Engineering a minibinder against a Fusobacterium transposase

The target was an IS204/IS1001/IS1096/IS1165 transposase DDE domain-containing protein from Fusobacterium.

Target sequence: MKYIVMDMYSPYIQLAKRCFPKANIVLDTFHIVQLVNRAFNQTRIREMNQEKTKNPKLYRMLKRDWKLYLQDFLTLSESRKYCHSLKQLISPSEKVDYVMSKKENLRQDYYFYQDMLYAVKRKDFRLFESYLERWKKKLSSKMQTAWKTLRKYRKYIRNSLETSYTNGALEGMNNFIKSVKRVAFGFRRFSHFRQRILIIQGIAQINPNF

Starting minibinder, 68 residues: MSDLDFDEDEDLLHEIAGEIFLYMQFMGLSAQEVKDRFVERFPEYRQFPGYRYVERVFGVLIEDDRRQ

Computed backbone of the complex, before any changes:
């Protein structure tokens, strides 16, 4: 029996288990990191907005360098450039360290996000599980929700990390195109919240029931 | 019509751009390459009411790539 690649919240997980009981259900590895990335970025924005009036320098650093905090920290440059906000030469990694030192809730979510990136990229389920335990009850509210979801689906996540297939998360391109066209027609009349969903699904695997 | 409305719209833009940036990192693609794939898979998006918003999201990512 072959693998069935599904989204973590797919309404079809239960149906797939009934119709193909011998199939290994595999979650899309991109959706694993996407869940954690979304939660971290939402925490960054919330923590940023708390500083808008009382610490405008920190607010601007969190806002303007948003991409830096989402980057895999193993790829951060060590080259120092002048940072106008801090009036000194610092590297991207040093800037991240400074910013994360200012807000504990953000720092905790940042390291969990980086830990999950690392474990998923290495396809290391034992490391993934150890990081779940390490951060248990130590995360902000948005990231704690993501943590609970990852724990709930850890059996399927193990299948995803321990299979030999690569890039399976992006397969089903024809179904993807059909789903985007159907969603785009339905979203012409809806708010920009629906536009956000369409953009994200237009790049990633399409399952509107997340 | 307050500054909060503009700030919330920009915050949402960065939420969406952040997820696209994750995809860029995961796939090893530039912002332009991701936009090209989006356009190829969804050529009708220019007729879409949110067309300018989509351009804004990719514009932020493409401009950041050019400055790096």
């Amino acid at each position: 029996m072959k693998y069935i690649v599904m989204d973590m919240y797919s309404p079809y997980i239960q149906l797939a288990k009934r119709c193909f009981p011998k199939a290994n259900i595999v979650l899309d590895t991109f959706h694993i990191v996407q869940l954690v990335n979304r939660a971290f970025n939402q925490t960054r924005i919330r923590e940023m907005n708390q500083e808008k009036t009382k610490n405008p320098k920190l607010y601007r650093m969190l806002k303007r360098d948003w991409k830096l905090y989402l980057q895999d920290f193993l790829t951060l440059s060590e080259s120092r450039k002048y940072c106008h906000s801090l009036k000194q030469l610092i590297s991207p990694s040093e800037k991240v360290d400074y910013v994360m030192s200012k807000k504990e809730n953000l720092r905790q979510d940042y390291y969990f996000y980086q830990d999950m990136l690392y474990a998923v990229k290495r396809k290391d389920f034992r490391l993934f599980e150890s990081y779940l335990e390490r951060w248990k009850k130590k995360l902000s509210s948005k990231m704690q929700t993501a943590w609970k979801t990852l724990r709930k689906y850890r059996k399927y996540i193990r299948n995803s990390l321990e299979t030999s297939y690569t890039n399976g998360a992006l397969e089903g391109m024809n179904n993807f195109i059909k789903s985007v066209k159907r969603v785009a027609f339905g979203f012409r009349r809806f708010s920009h919240f629906r536009q956000r969903i369409l953009i994200i699904q237009g790049i990633a695997q399409i399952n509107p029931n997340f | 019509m307050s500054d909060l409305d503009f700030d919330e719209d920009e915050d949402l833009l960065h939420e969406i751009a952040g997820e696209i940036f994750l995809y860029m990192q995961f796939m090893g693609l530039s912002a332009q390459e991701v936009k090209d794939r989006f356009v190829e898979r969804f050529p009708e998006y220019r007729q879409f009411p949110g067309y300018r918003y989509v351009e804004r999201v990719f514009g932020v990512l493409i401009e950041d790539d050019r400055r790096q």

The site was largely helical, mixing hydrophobic target residues such as Phe30, Ile45, Trp66 and Met173 with basic ones such as Arg38, Lys63 and Lys67. The binder's first helix supplied most of the initial contacts, with smaller contributions from its second and third. All structures and outcomes described here were computed, and none was measured in an assay. Each candidate was made from, and compared with, the best design so far, called the template.

1. D64R, in the third helix, was predicted to be neutral. Asp64 had rested against target Lys67, whereas the arginine found no lasting partner. The binder shifted and brought its Phe21 against target Trp66. The charge reversal appeared to be tolerated, but the template was unchanged.

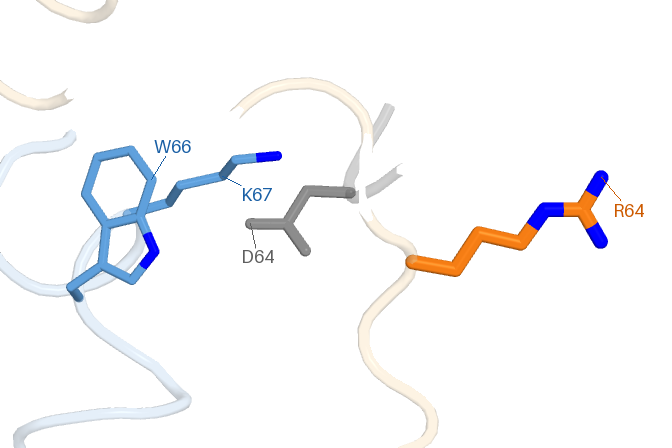
D64R beside target Trp66 and Lys67, with the old side chain in gray, the new one in orange and target residues in blue. Each close-up shows one of several predicted models, with close polar atoms joined by dashes; the description keeps to bonds found in a majority of the models.

2. E15M + F58W was favored by the calculation and became the template. In the first helix, Glu15 had touched target Gln42 and Ile45, and methionine extended this contact to Arg38 and Asn41. In the third, Trp58 reached target Phe176, where Phe58 had made no consistent contact. The binder also shifted. Better nonpolar packing was a plausible cause, although this comparison could not divide the credit between the mutations.

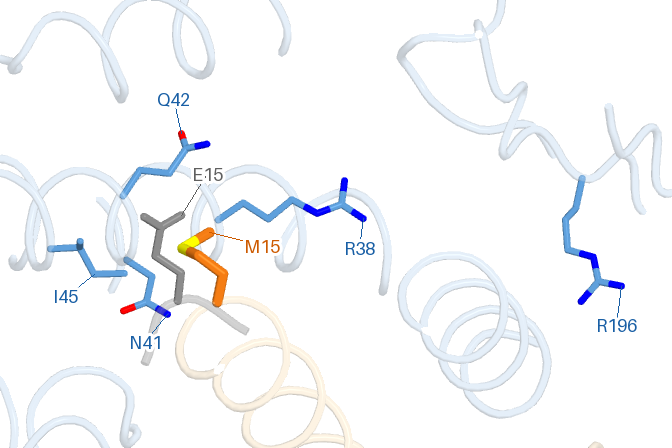
E15M with target Arg38, Asn41, Gln42, Ile45 and Arg196.

3. G18H made no appreciable difference to predicted binding. Gly18, in the first helix, had only grazed the target. Histidine formed a hydrogen bond to target Asn37 and pressed against Asn41, Trp66 and Leu70. However, the binder moved, and its Glu10 and Asp11 lost interactions with target Lys63, Ile45 and Asn49, so gains and losses may have cancelled.

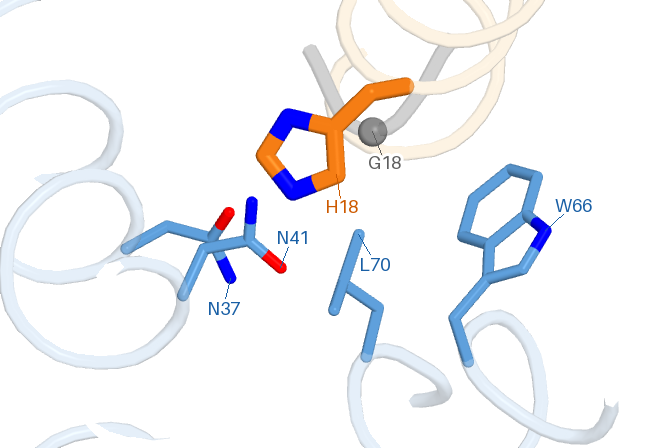
G18H among target Asn37, Asn41, Trp66 and Leu70.

4. For D65A, the predicted effect was negligible. Alanine removed a salt bridge between the third helix and target Lys67, while a shift gave binder His14 a hydrogen bond to target Arg44. Either the bridge contributed little or the new contacts compensated for it.

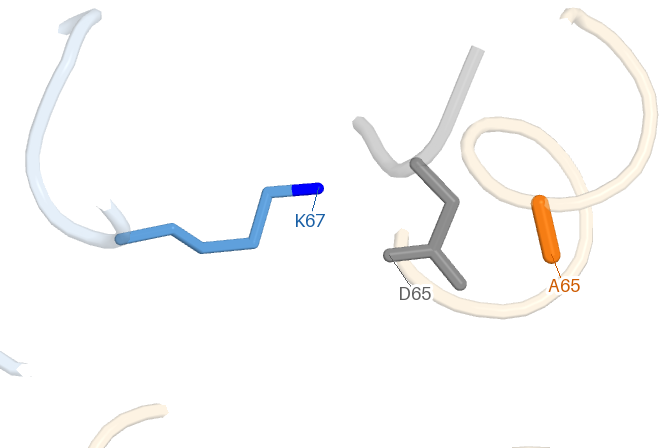
D65A beside target Lys67.

5. M15T was predicted to be strongly deleterious. Met15 had lain along target Arg38, Asn41, Gln42 and Ile45, but threonine only brushed the last three. Its short, branched side chain probably could not span this stretch of the target helix, and threonine is also less suited to a helical backbone.

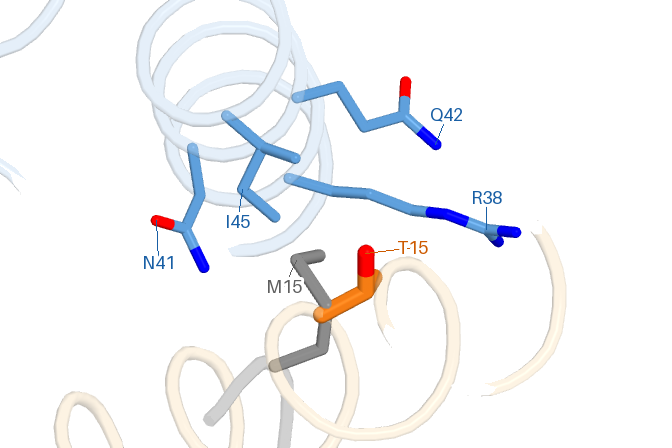
M15T facing target Arg38, Asn41, Gln42 and Ile45.

6. M15H was disfavored by the calculation. Histidine kept methionine's contacts with target Arg38 and Gln42 but not those with Asn41 and Ile45, and the displaced binder lost polar links to target Gln34 and Lys67. A rigid, polar ring apparently followed this surface less well than a flexible, nonpolar chain.

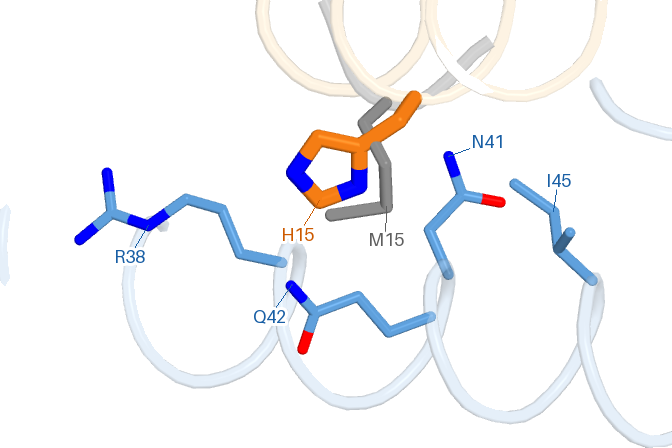
M15H with target Arg38, Asn41, Gln42 and Ile45.

7. E10M left the design about as likely to bind, by the model. Near the start of the first helix, a salt bridge to target Lys63 gave way to packing against the same lysine. Lysine offers both a charged tip and a hydrocarbon stem, which may explain why either partner served.

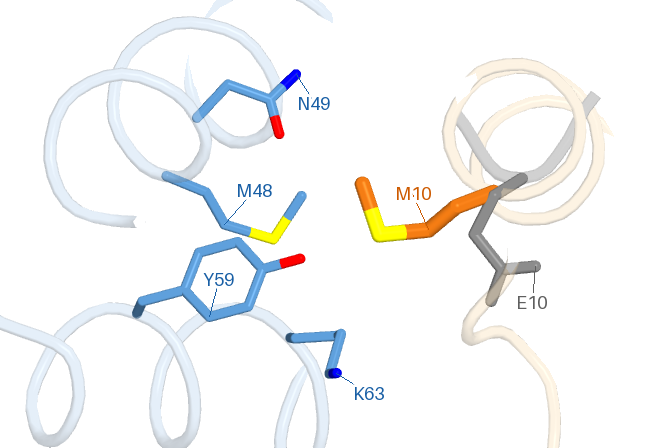
E10M near target Met48, Asn49, Tyr59 and Lys63.

8. L22N was neither favored nor disfavored by the calculation. Leu22, in the first helix, had nestled among target Phe30, Val33, Gln34 and Asn37. Asparagine retained the Asn37 contact and formed a hydrogen bond to Gln34, while binder Glu19 lost its own bond to that residue. The new polar interaction may have partly offset the reduced packing.

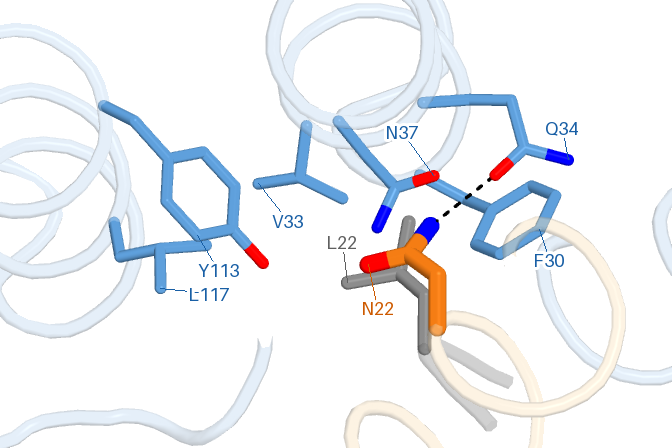
L22N with target Phe30, Val33, Gln34, Asn37, Tyr113 and Leu117.

9. M1W had essentially no predicted effect. Neither residue at the binder's N terminus engaged the target consistently. The binder nevertheless settled differently, with its His14 gaining contacts to target Arg44, Ile45 and Lys63 as its third helix gave up some with Trp66 and Lys67.

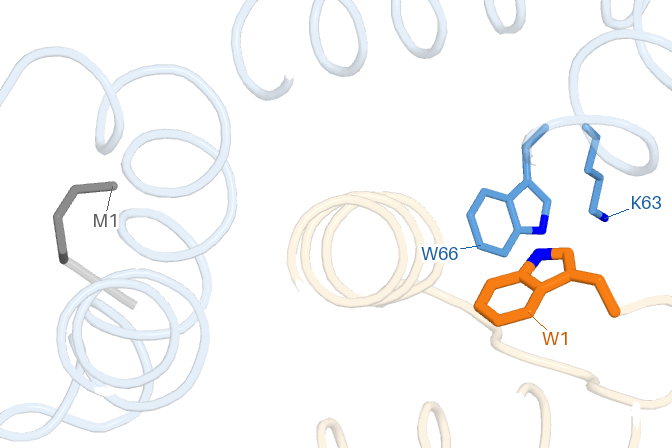
M1W, with the old binder laid onto the new pose and target Lys63 and Trp66 drawn.

10. I20P was predicted to be neutral. Both isoleucine and proline touched target Phe176, and a shift of the binder exchanged several contacts elsewhere. Proline usually strains a helix because it lacks a backbone amide hydrogen, and the contacts did not explain its tolerance within the first helix. The template kept Ile20.

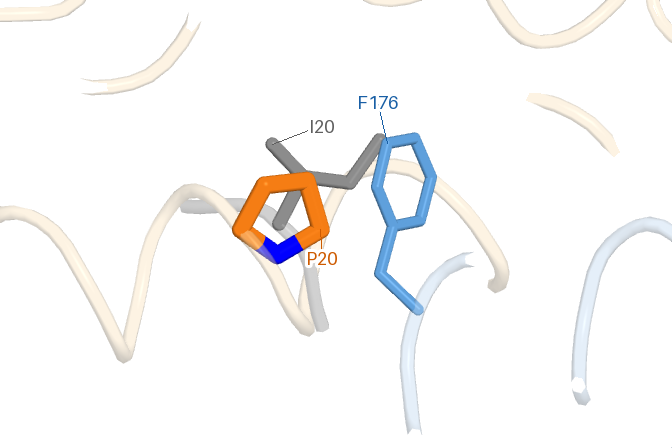
I20P against target Phe176.

11. E19D was predicted to improve binding and was carried forward. Like glutamate, aspartate at this first-helix position made a hydrogen bond to target Gln34 and a salt bridge to Arg38. The binder shifted, bringing its Leu4 to target Trp66 and its His14 to Arg44 and Ile45, at the expense of some third-helix contacts. A similar rearrangement had brought no benefit with M1W, so the shorter side chain may itself have helped, holding the same partners with less flexibility to lose.

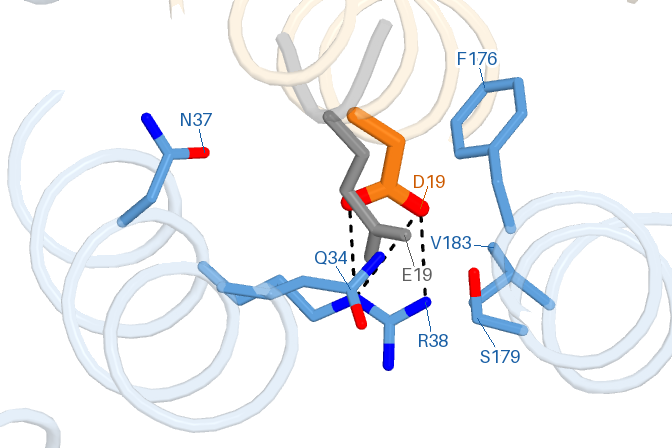
E19D with target Gln34, Asn37, Arg38, Phe176, Ser179 and Val183.

12. The predicted effect of F38L was negative. From the second helix, Phe38 had leaned on target Ile177 and Val180, whereas leucine met Phe176 and Val180. Despite some gains elsewhere, binder Ile16, Tyr23 and Phe42 lost interactions with target Ala184, Met173 and Phe185, respectively. The larger aromatic ring probably helped to seat the binder along this hydrophobic helix.

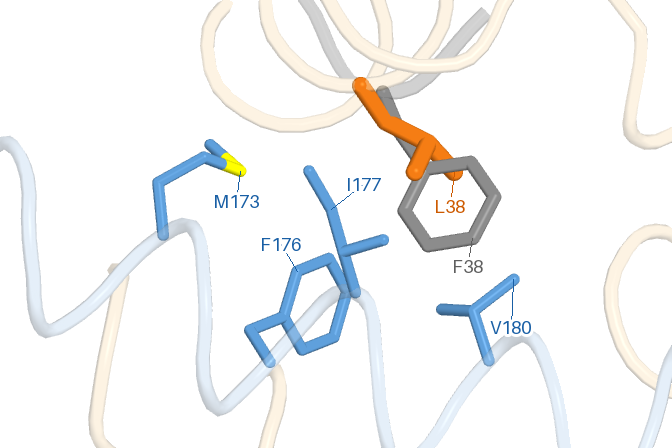
F38L facing target Met173, Phe176, Ile177 and Val180.

13. M15E + F26Y was predicted to impair binding. Glutamate only skimmed target Asn41, Gln42 and Ile45, where methionine had fitted closely. Near the end of the first helix, Tyr26 preserved phenylalanine's contacts with target Phe30 and Val33 and formed a hydrogen bond to Thr29. The loss of Met15 was a likely cause, given the earlier mutations there, but the tyrosine's effect was not isolated.

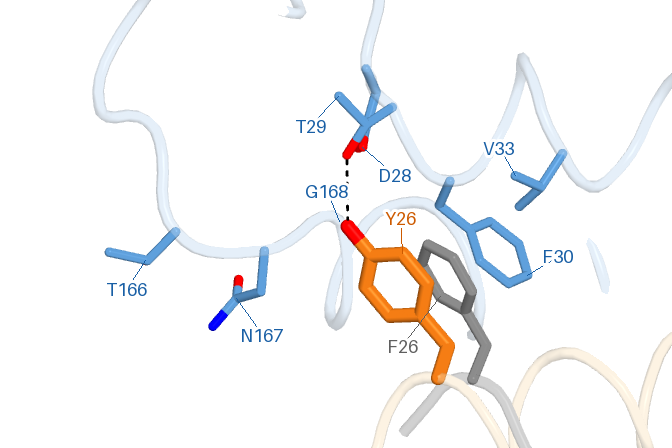
F26Y with nearby target residues, including Asp28, Thr29, Phe30 and Val33.

14. M27Y was predicted to be beneficial, and this candidate became the template. At the end of the first helix, Met27 had scarcely reached target Ala169, whereas tyrosine lay against Phe30. Binder Asp19 and Phe38 also gained contacts with target Phe176 and Met173, although binder Arg41 left target Ile177. The added ring probably extended the aromatic cluster that binder Tyr23 and Phe26 formed around target Phe30.

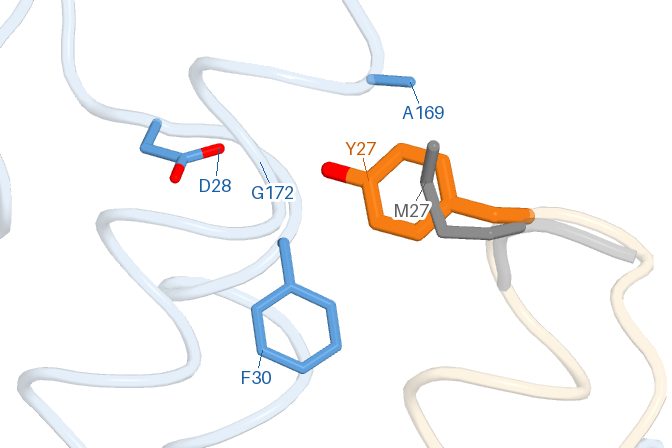
M27Y near target Asp28, Phe30, Ala169 and Gly172.

15. I16N made the design much less likely to bind, by the model. Both side chains reached from the first helix to target Ala184, so the contacts alone did not explain the result. One possibility was the cost of burying a polar amide beside a nonpolar surface without a hydrogen-bonding partner.

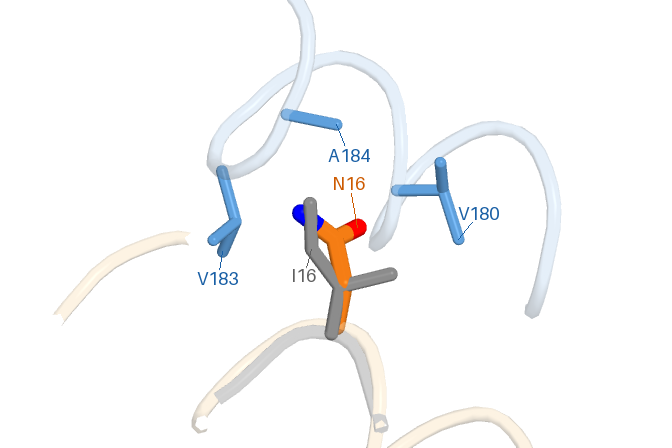
I16N beside target Val180, Val183 and Ala184.

16. Y23R + F26N was strongly disfavored by the calculation. In the template's first helix, Tyr23 fitted among target Phe30, Gly172, Met173 and Phe176 and formed a hydrogen bond to the Met173 backbone, while binder Phe26 covered target Thr29, Phe30 and Val33. The candidate could not be placed reliably, so its contacts were unknown. Removing both rings plausibly dismantled the aromatic cluster, although neither mutation could be blamed separately.

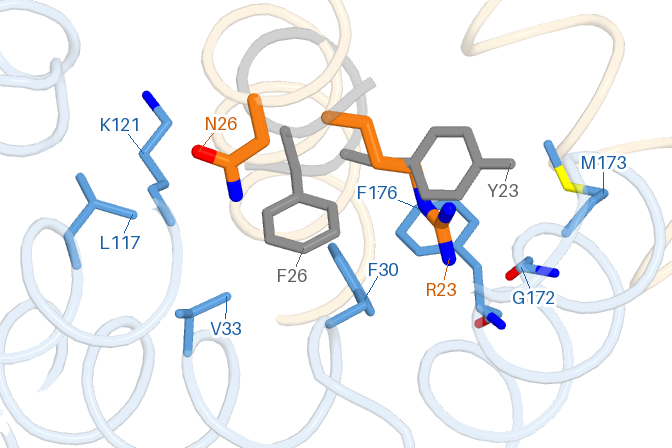
Y23R + F26N laid onto the earlier design's pose, with target residues including Phe30, Val33, Gly172, Met173 and Phe176.

17. M15E + Y23F had a negative predicted effect. Glutamate again replaced methionine's close fit with glancing contacts, here to target Asn41, Gln42 and Val183. Binder Phe23 kept tyrosine's packing partners but lost the hydrogen bond to the backbone of target Met173. Either loss could have contributed, so the value of the tyrosine hydroxyl remained uncertain.

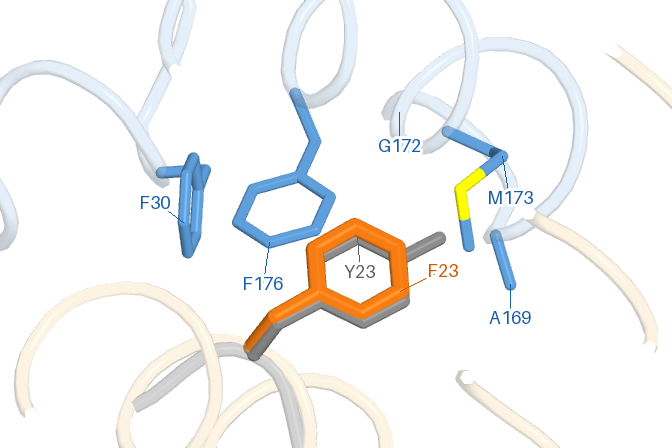
Y23F among target Phe30, Ala169, Gly172, Met173 and Phe176.

18. I16L + A17F was predicted to be deleterious. Leu16 met target Val180 and Val183 instead of Ala184, while its neighbor Phe17 kept alanine's contact with target Trp66 and added Ile203. Binder Asp19 lost its hydrogen bond to target Gln34. The altered shape and added bulk may have disturbed the fit of the first helix, but the mutations' separate effects were unknown.

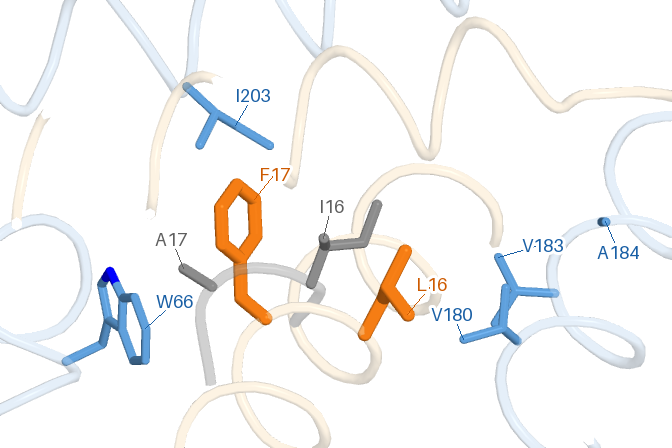
I16L + A17F with target Trp66, Val180, Val183, Ala184 and Ile203.

The best design was candidate 14, which carried E15M + E19D + M27Y + F58W. It was strongly favored over the starting design by the calculation, and its interface was predicted with confidence.

Final sequence: MSDLDFDEDEDLLHMIAGDIFLYMQFYGLSAQEVKDRFVERFPEYRQFPGYRYVERVWGVLIEDDRRQ

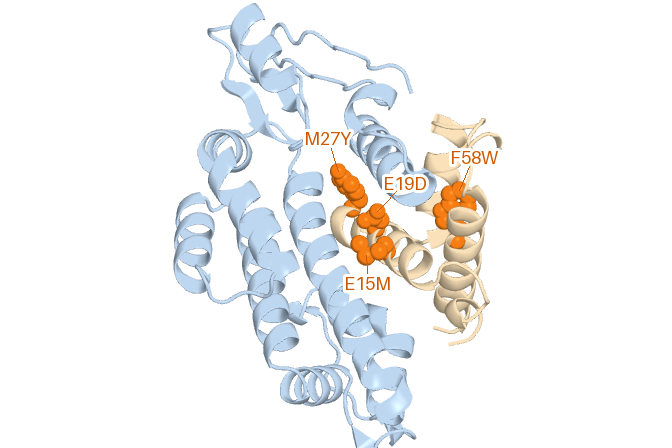
The whole final complex, with the target in pale blue, the binder in pale orange and side chains that differ from the start as orange spheres.

For this target, the predictions favored an interface carried mainly by the binder's first helix. They preferred a long, flexible, nonpolar side chain at position 15, lying along target Arg38, Asn41, Gln42 and Ile45, and isoleucine at 16, facing target Ala184. A short acid at 19 suited target Gln34 and Arg38, and aromatic rings at 23, 26 and 27 suited the surface around target Phe30. In the second helix, phenylalanine was preferred to leucine at 38, against the hydrophobic face that included target Ile177 and Val180. Binder Trp58 was never tested alone and had no consistent contact in the final complex, so its contribution remained open.

Binder positions 1, 10, 18, 20, 22, 64 and 65 tolerated the mutations tried, and a new hydrogen bond did not by itself ensure a predicted gain. The changes to avoid, by the model, were short or polar residues at 15, a polar residue at 16, loss of the ring at 38, polar replacements at both 23 and 26, and leucine at 16 combined with a bulky ring at 17.